Designing a minibinder for the periplasmic heavy metal sensor of Campylobacter iguaniorum

The target is the periplasmic heavy metal sensor from Campylobacter iguaniorum, with this sequence: MRIFIIFFMLFAFAFGDGHKYKHKYIYNNDLSFLDLSQNQQEEIKNILKNYSKKLKHLRELKDDIEDEKEDLFEESEFDKDKFIELQTDYEMTLLSLQAELLAQIHAVLDKKQRKQLSKNLEHWNIR

The starting binder has this sequence: SEEEIERLIARLASLQRQMAAALRRIRSSDGDEFVRNRRRFRRLNRQFSETLRELRRAIERAQ

Computed backbone of the complex, before any changes:
Amino acid sequence: MRIFIIFFMLFAFAFGDGHKYKHKYIYNNDLSFLDLSQNQQEEIKNILKNYSKKLKHLRELKDDIEDEKEDLFEESEFDKDKFIELQTDYEMTLLSLQAELLAQIHAVLDKKQRKQLSKNLEHWNIR
Amino acid sequence: SEEEIERLIARLASLQRQMAAALRRIRSSDGDEFVRNRRRFRRLNRQFSETLRELRRAIERAQ
Repeated sequence: MRIFIIFFMLFAFAFGDGHKYKHKYIYNNDLSFLDLSQNQQEEIKNILKNYSKKLKHLRELKDDIEDEKEDLFEESEFDKDKFIELQTDYEMTLLSLQAELLAQIHAVLDKKQRKQLSKNLEHWNIR
Repeated sequence: SEEEIERLIARLASLQRQMAAALRRIRSSDGDEFVRNRRRFRRLNRQFSETLRELRRAIERAQ
């Protein structure tokens, strides 16, 4: 039975719940502690720029999803399955983009820098 | 009824594989391709939700 794989994807929203730790400031200072070379700084800057473009499109989608959730709540019966569907659409897309961002950053860093970042990873979450 | 349940489970597994592929394309694409892959994931996710409802009904009918 493969139905449990979908439940794992739904529970992966825990990465998206990290906004309470002020992770949005991560753009400003999170990687300065890594002693990045000039070339690494340029590569990461481009990676973050591209990620930000995709994140902007995803946030625009979120506005439409929030409108649909408002409509759901106004109905005489609350459709829990539709609510989960809408949230899954947003959260799985965000998770996929975050995994790609982490993979691209990982490829730029050397072993020492990766170890340093891993110790601060809970504070490094760009939403 | 058991055959119906088995077909629905197989369909969910197929949709899950397609959704995973769509998510990979989303993270590897930009611009118009990104938008198209997002729409595909949304359609697959909607189909998955509908199929899951159908499975619940089929299980209830088998009780």

Every structure and binding outcome here comes from prediction, and none has been measured.

What does R to L at position 27, in the binder's first helix, do to the starting design? Predicted binding is weaker. The substitution trades a positive charge for a hydrophobic side chain, but neither design settles into a reliable position on the target, so contacts cannot explain the loss. The starting design remains the incumbent, meaning the best design so far.

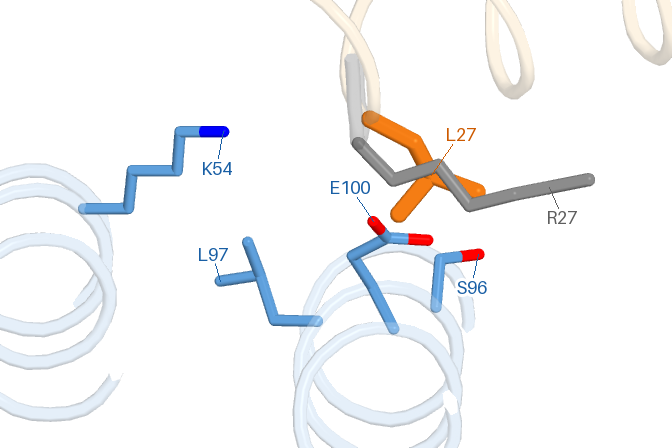
R to L at binder position 27, with the old side chain in gray, the new one in orange, and target residues K54, S96, L97 and E100 in blue. Each close-up shows one of several predicted models, with close polar atoms joined by dashes; the discussion ignores those that don't recur across predictions.

How does the binder fare with L to Y at position 23, in the first helix, plus D to W at position 30, in the loop? The pair is computed to be unfavorable and is dropped. Two added aromatic side chains leave the binding mode as uncertain as before, and neither can be blamed individually.

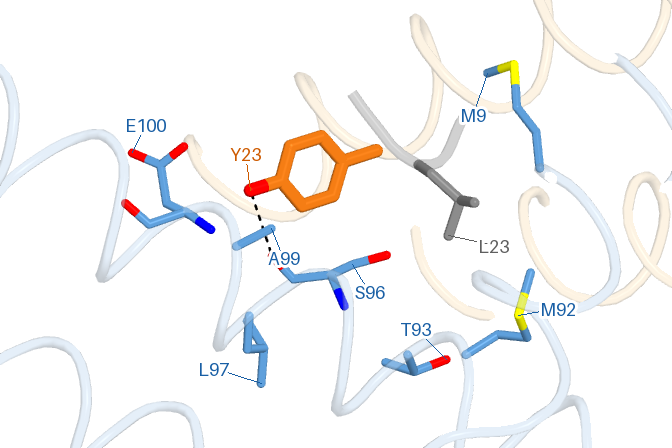
L to Y at binder position 23, with target residues including M92, T93, S96 and L97.

What follows from R to F at position 38, in the second helix? Predicted binding is much stronger, and this variant becomes the incumbent. The binder now adopts a well-defined position, with F38 resting against target L61 and T93. A plausible reading is that leucine and the methyl group of threonine offer a surface that suits a nonpolar ring, whereas burying a charged arginine there would be costly.

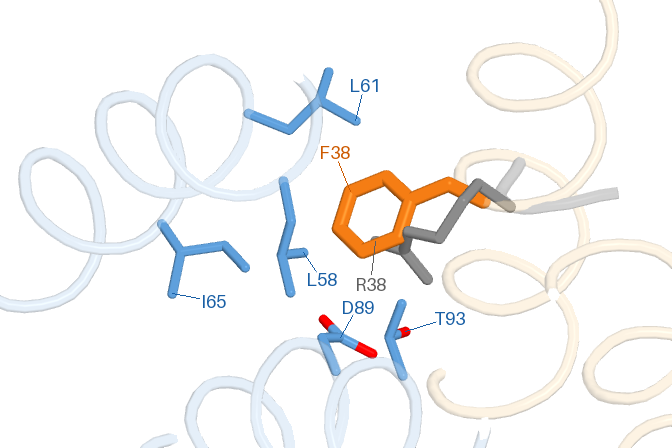
R to F at binder position 38, with target L58, L61, I65, D89 and T93.

What if the new incumbent takes L to F at position 23 and R to F at position 53? Predicted binding is much weaker, and neither is kept. In the incumbent, binder L23 lies against target M92 and S96, with a backbone hydrogen bond to S96, while R53, on the binder's second helix, forms salt bridges with target D79 and D81. The variant cannot be placed reliably. Crowding at 23, lost charge pairing at 53, or both could be responsible.

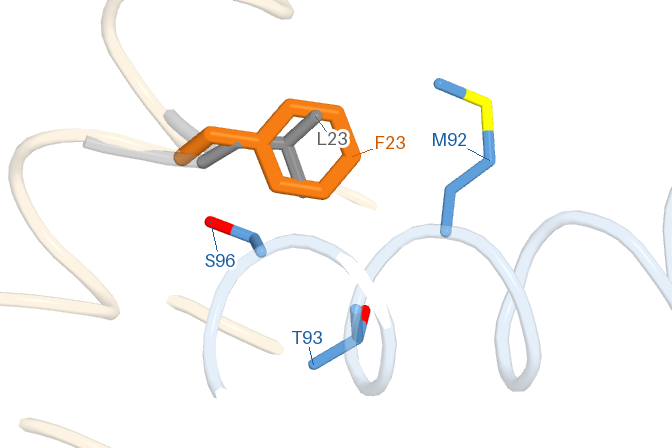
L to F at binder position 23, with target M92, T93 and S96.

How do V to E at position 35 and N to L at position 45, both in the second helix, work together? They are computed to be strongly unfavorable. Binder V35 normally touches target L61, and binder N45 sits against target T88 while hydrogen bonding to D89 and the backbone of E85. The variant has no dependable binding mode. It brings a charge to a nonpolar contact and removes hydrogen bonding groups from a polar one, and either mismatch may matter.

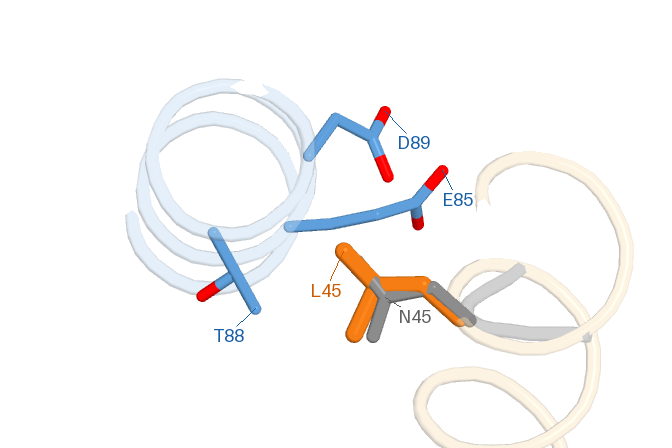
N to L at binder position 45, overlaid on the earlier design's pose, with target E85, T88 and D89.

What is the effect of R to A at position 27? Predicted binding is essentially unchanged, so the incumbent keeps its arginine. Binder R27 makes a salt bridge with target E100, a hydrogen bond to S96 and a backbone hydrogen bond to K54. Alanine retains the backbone bond and still touches E100. The arginine's polar contacts therefore seem to add little on balance, perhaps because ordering a long, flexible side chain has its own cost.

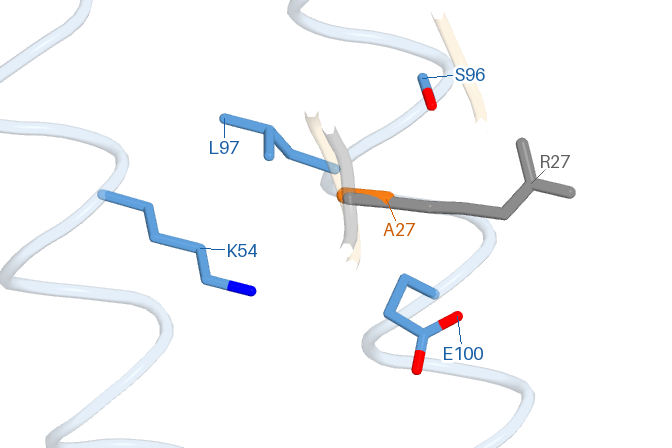
R to A at binder position 27, with target K54, S96, L97 and E100.

What about F to R at position 34, early in the second helix? Predicted binding is far weaker. Binder F34 nestles among target H57, L58, L61 and L97, and with arginine there the complex is no longer well defined. This leucine-rich patch probably needs a hydrophobic partner and offers little compensation for stripping water from a charged group.

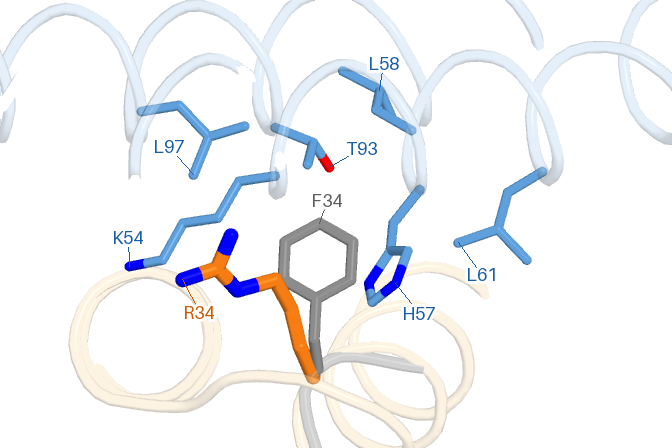
F to R at binder position 34, overlaid on the earlier design's pose, with target residues including H57, L58, L61 and L97.

What comes of F to Y at position 38 combined with R to Y at position 53? The combination is computed to be strongly unfavorable. It adds a hydroxyl to the ring that meets target L61 and T93, and removes the charge that pairs with target D79 and D81. No trustworthy arrangement emerges, and this variant alone cannot divide the damage between the two sites.

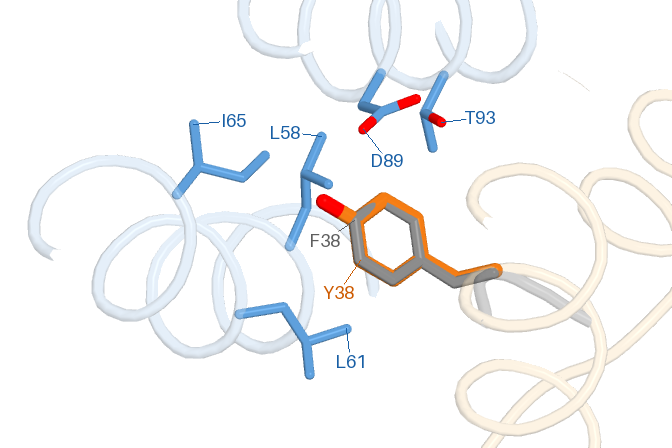
F to Y at binder position 38, with target L58, L61, I65, D89 and T93.

How does the second helix respond to F to H at position 41? Predicted binding is weaker, so the phenylalanine stays. Binder F41 presses against target T88, D89 and M92, whereas histidine only grazes these residues and T93. The smaller, more polar ring seems to cover this stretch of target helix less well.

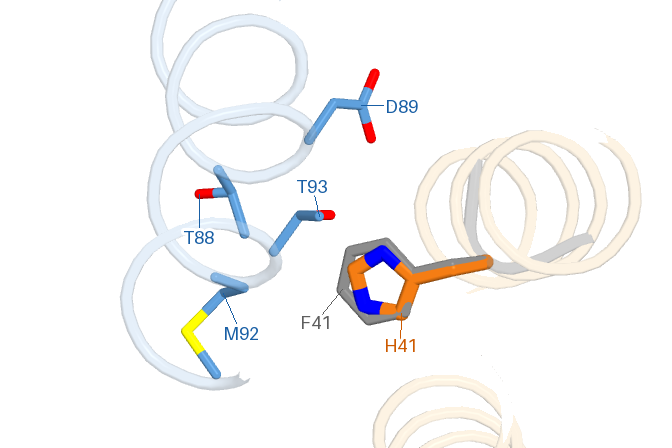
F to H at binder position 41, with target T88, D89, M92 and T93.

What happens when F to R at position 34 is paired with F to M at position 41? Predicted binding is much weaker than the incumbent's. The binder loses both the ring facing target H57, L58, L61 and L97 and the ring facing T88, D89 and M92, and its placement becomes uncertain. Since arginine at 34 is very damaging by itself, this says little about methionine at 41.

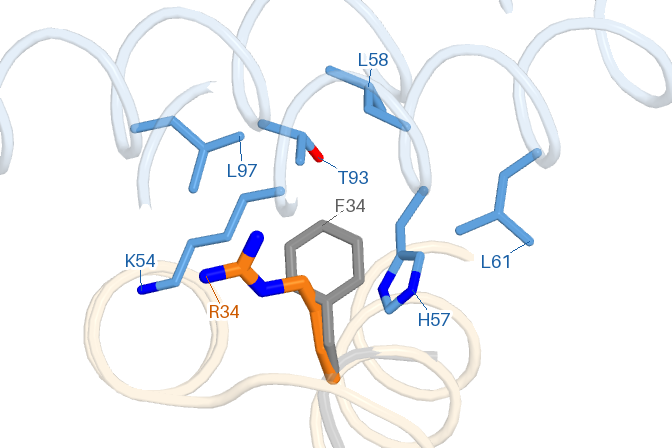
F to R at binder position 34, superimposed on the earlier design's pose, with target K54, H57, L58, L61, T93 and L97.

What does F to Y at position 38 do on its own? It is computed to be unfavorable, and F38 stays. Tyrosine keeps the contacts with target L61 and T93 and also reaches L58, so lost contact is not the explanation. More likely, its hydroxyl is poorly accommodated in these largely nonpolar surroundings. The loss is smaller than with tyrosine at both 38 and 53, which suggests that replacing binder R53 carries a separate cost.

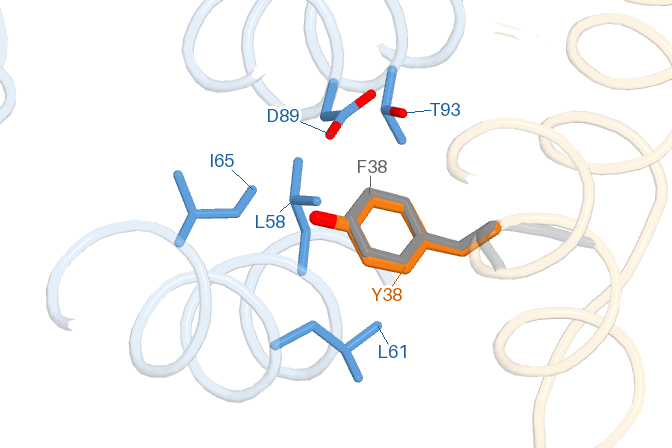
F to Y at binder position 38, shown among target L58, L61, I65, D89 and T93.

Where do R to W at position 42 and K in place of N at position 45 leave the design? The variant is computed to be strongly unfavorable. In the incumbent's second helix, R42 forms salt bridges with target E68 and D89, and binder N45 hydrogen bonds to that same D89 and to the E85 backbone. With both replaced, the binder finds no convincing position. A lysine one turn along apparently cannot make up for the disrupted network, although the two substitutions are not tested separately.

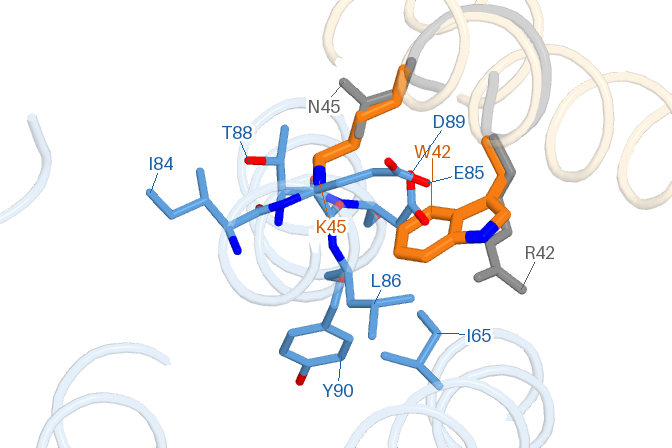
R to W at binder position 42 and N to K at position 45, overlaid on the earlier design's pose, with target residues including I65, E85, T88 and D89.

What results from I to H at position 26, in the first helix? Predicted binding is stronger, and the substitution joins F38 in a new incumbent. Isoleucine touches target T93, while histidine reaches both T93 and L97. Contacts also appear elsewhere: binder L23 meets target T93, binder F34 meets target K54, and binder F38 meets target I65. The gain may reflect a closer seating of both helices as much as the chemistry of histidine itself.

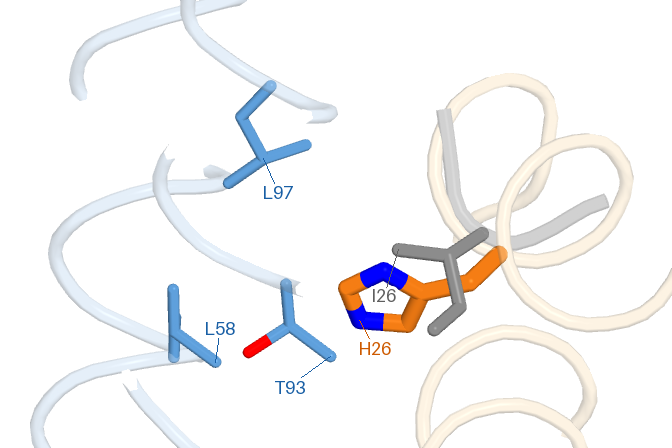
I to H at binder position 26, with target L58, T93 and L97.

How does R to V at position 46, in the second helix, compare with this incumbent? Predicted binding is far weaker. Binder R46 lies against target E85, and the valine variant has no reliable orientation. That contact hardly explains so large a loss. Arginine may also provide general attraction to this acidic region, and the short, branched valine is less suited to a helix.

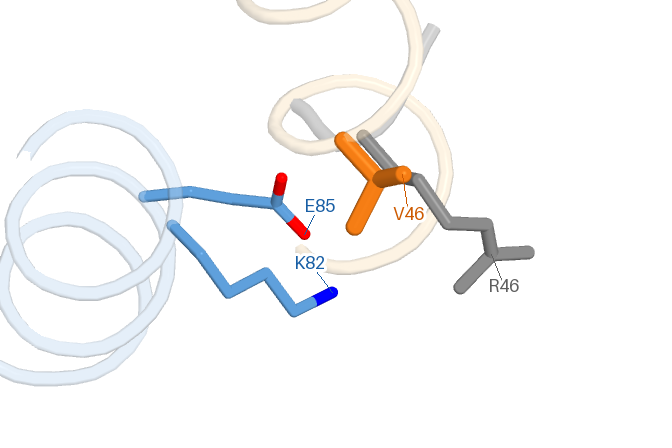
R to V at binder position 46, overlaid on the earlier design's pose, with target K82 and E85.

And R to H at position 53? This is computed to be strongly unfavorable. Binder R53 forms salt bridges with target D79 and D81 and rests against D81, but with histidine the binding mode becomes unclear. Histidine is shorter and mostly uncharged at neutral pH, so it probably cannot engage the two aspartates. A need for positive charge here also fits the paired variants with phenylalanine or tyrosine at 53.

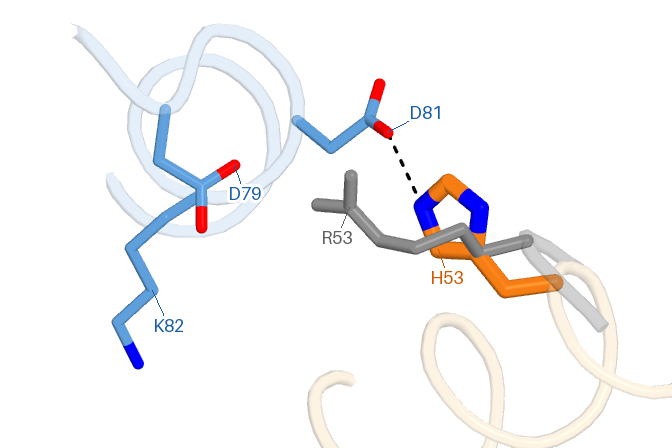
R to H at binder position 53, with target D79, D81 and K82.

What does R to A at position 27 give alongside F to Y at position 48, in the second helix? The pair is computed to be favorable, and both enter the incumbent. Binder A27 gives up the salt bridge with target E100 and the hydrogen bond to S96, but keeps the backbone bond to K54 and fits against S96, L97 and E100. Binder L23 loses its backbone bond to target S96, and neither ring at 48 makes lasting contact with the target. Because alanine alone is neutral in the earlier variant, the gain could come from Y48 or from how A27 combines with H26 or Y48. The contacts do not settle it.

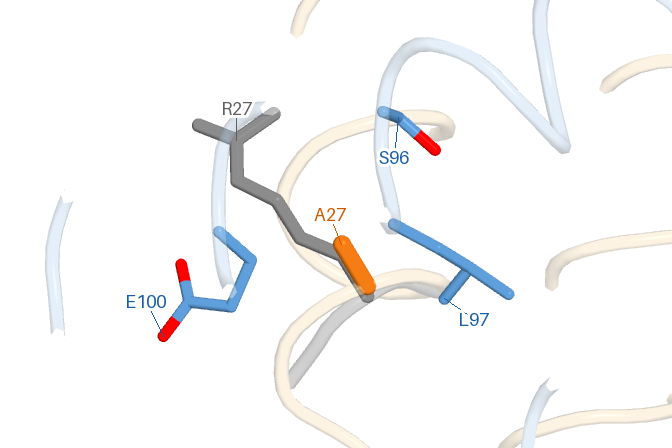
R to A at binder position 27, with target S96, L97 and E100.

How do A to F at position 20 and S to Q at position 28, both in the first helix, turn out? Predicted binding is stronger, and both are carried forward. Binder A20 has no consistent contact with the target, whereas F20 reaches target M92, whose flexible, sulfur-containing side chain suits an aromatic partner. Binder S28 only brushes target K54, and Q28 brushes K54 and E100. The new ring contact is a plausible source of the gain, but neither substitution is isolated.

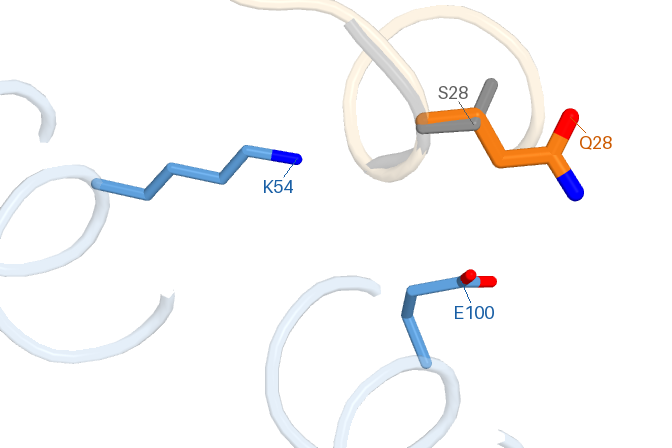
S to Q at binder position 28, with target K54 and E100.

The best design overall carries F20, H26, A27, Q28, F38 and Y48. Its interface is modelled with confidence, and its predicted binding is much stronger than that of the starting design. Its sequence is: SEEEIERLIARLASLQRQMFAALRRHAQSDGDEFVRNFRRFRRLNRQYSETLRELRRAIERAQ

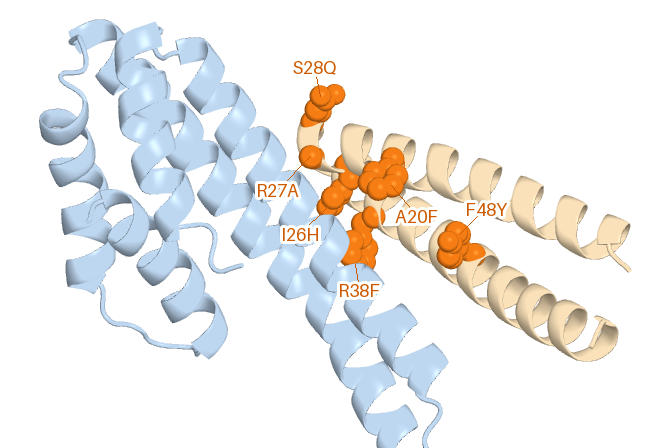
The whole final complex, with the target in pale blue, the binder in pale orange, and side chains that differ from the start as orange spheres.

What does this target want from a binder? The predictions favor a nonpolar core supplied by the binder's second helix: F34 against target H57, L58, L61 and L97, F38 against target L58, L61, I65 and T93, and F41 against target D89, M92 and T93, with binder V35 alongside. Next to that core, they favor long, positive side chains and hydrogen bonding groups facing the target's acidic residues. Binder R42 pairs with target E68 and D89, R53 with target D79 and D81, and R56 with target D81, while binder N45 and R46 engage the region around target E85.

On the binder's first helix, the predictions favor histidine at 26, near target T93, in a design that retains L23 against target M92, T93 and S96. They also favor a small A27 together with second-helix Y48, and an aromatic F20 together with Q28, though these gains are supported only as pairs. They disfavor arginine at 34 or 38, more polar rings such as tyrosine at 38 or histidine at 41, valine at 46, and loss of the positive charge at 53. Disturbing the polar network at 42 and 45 also looks costly, on the evidence of combined substitutions.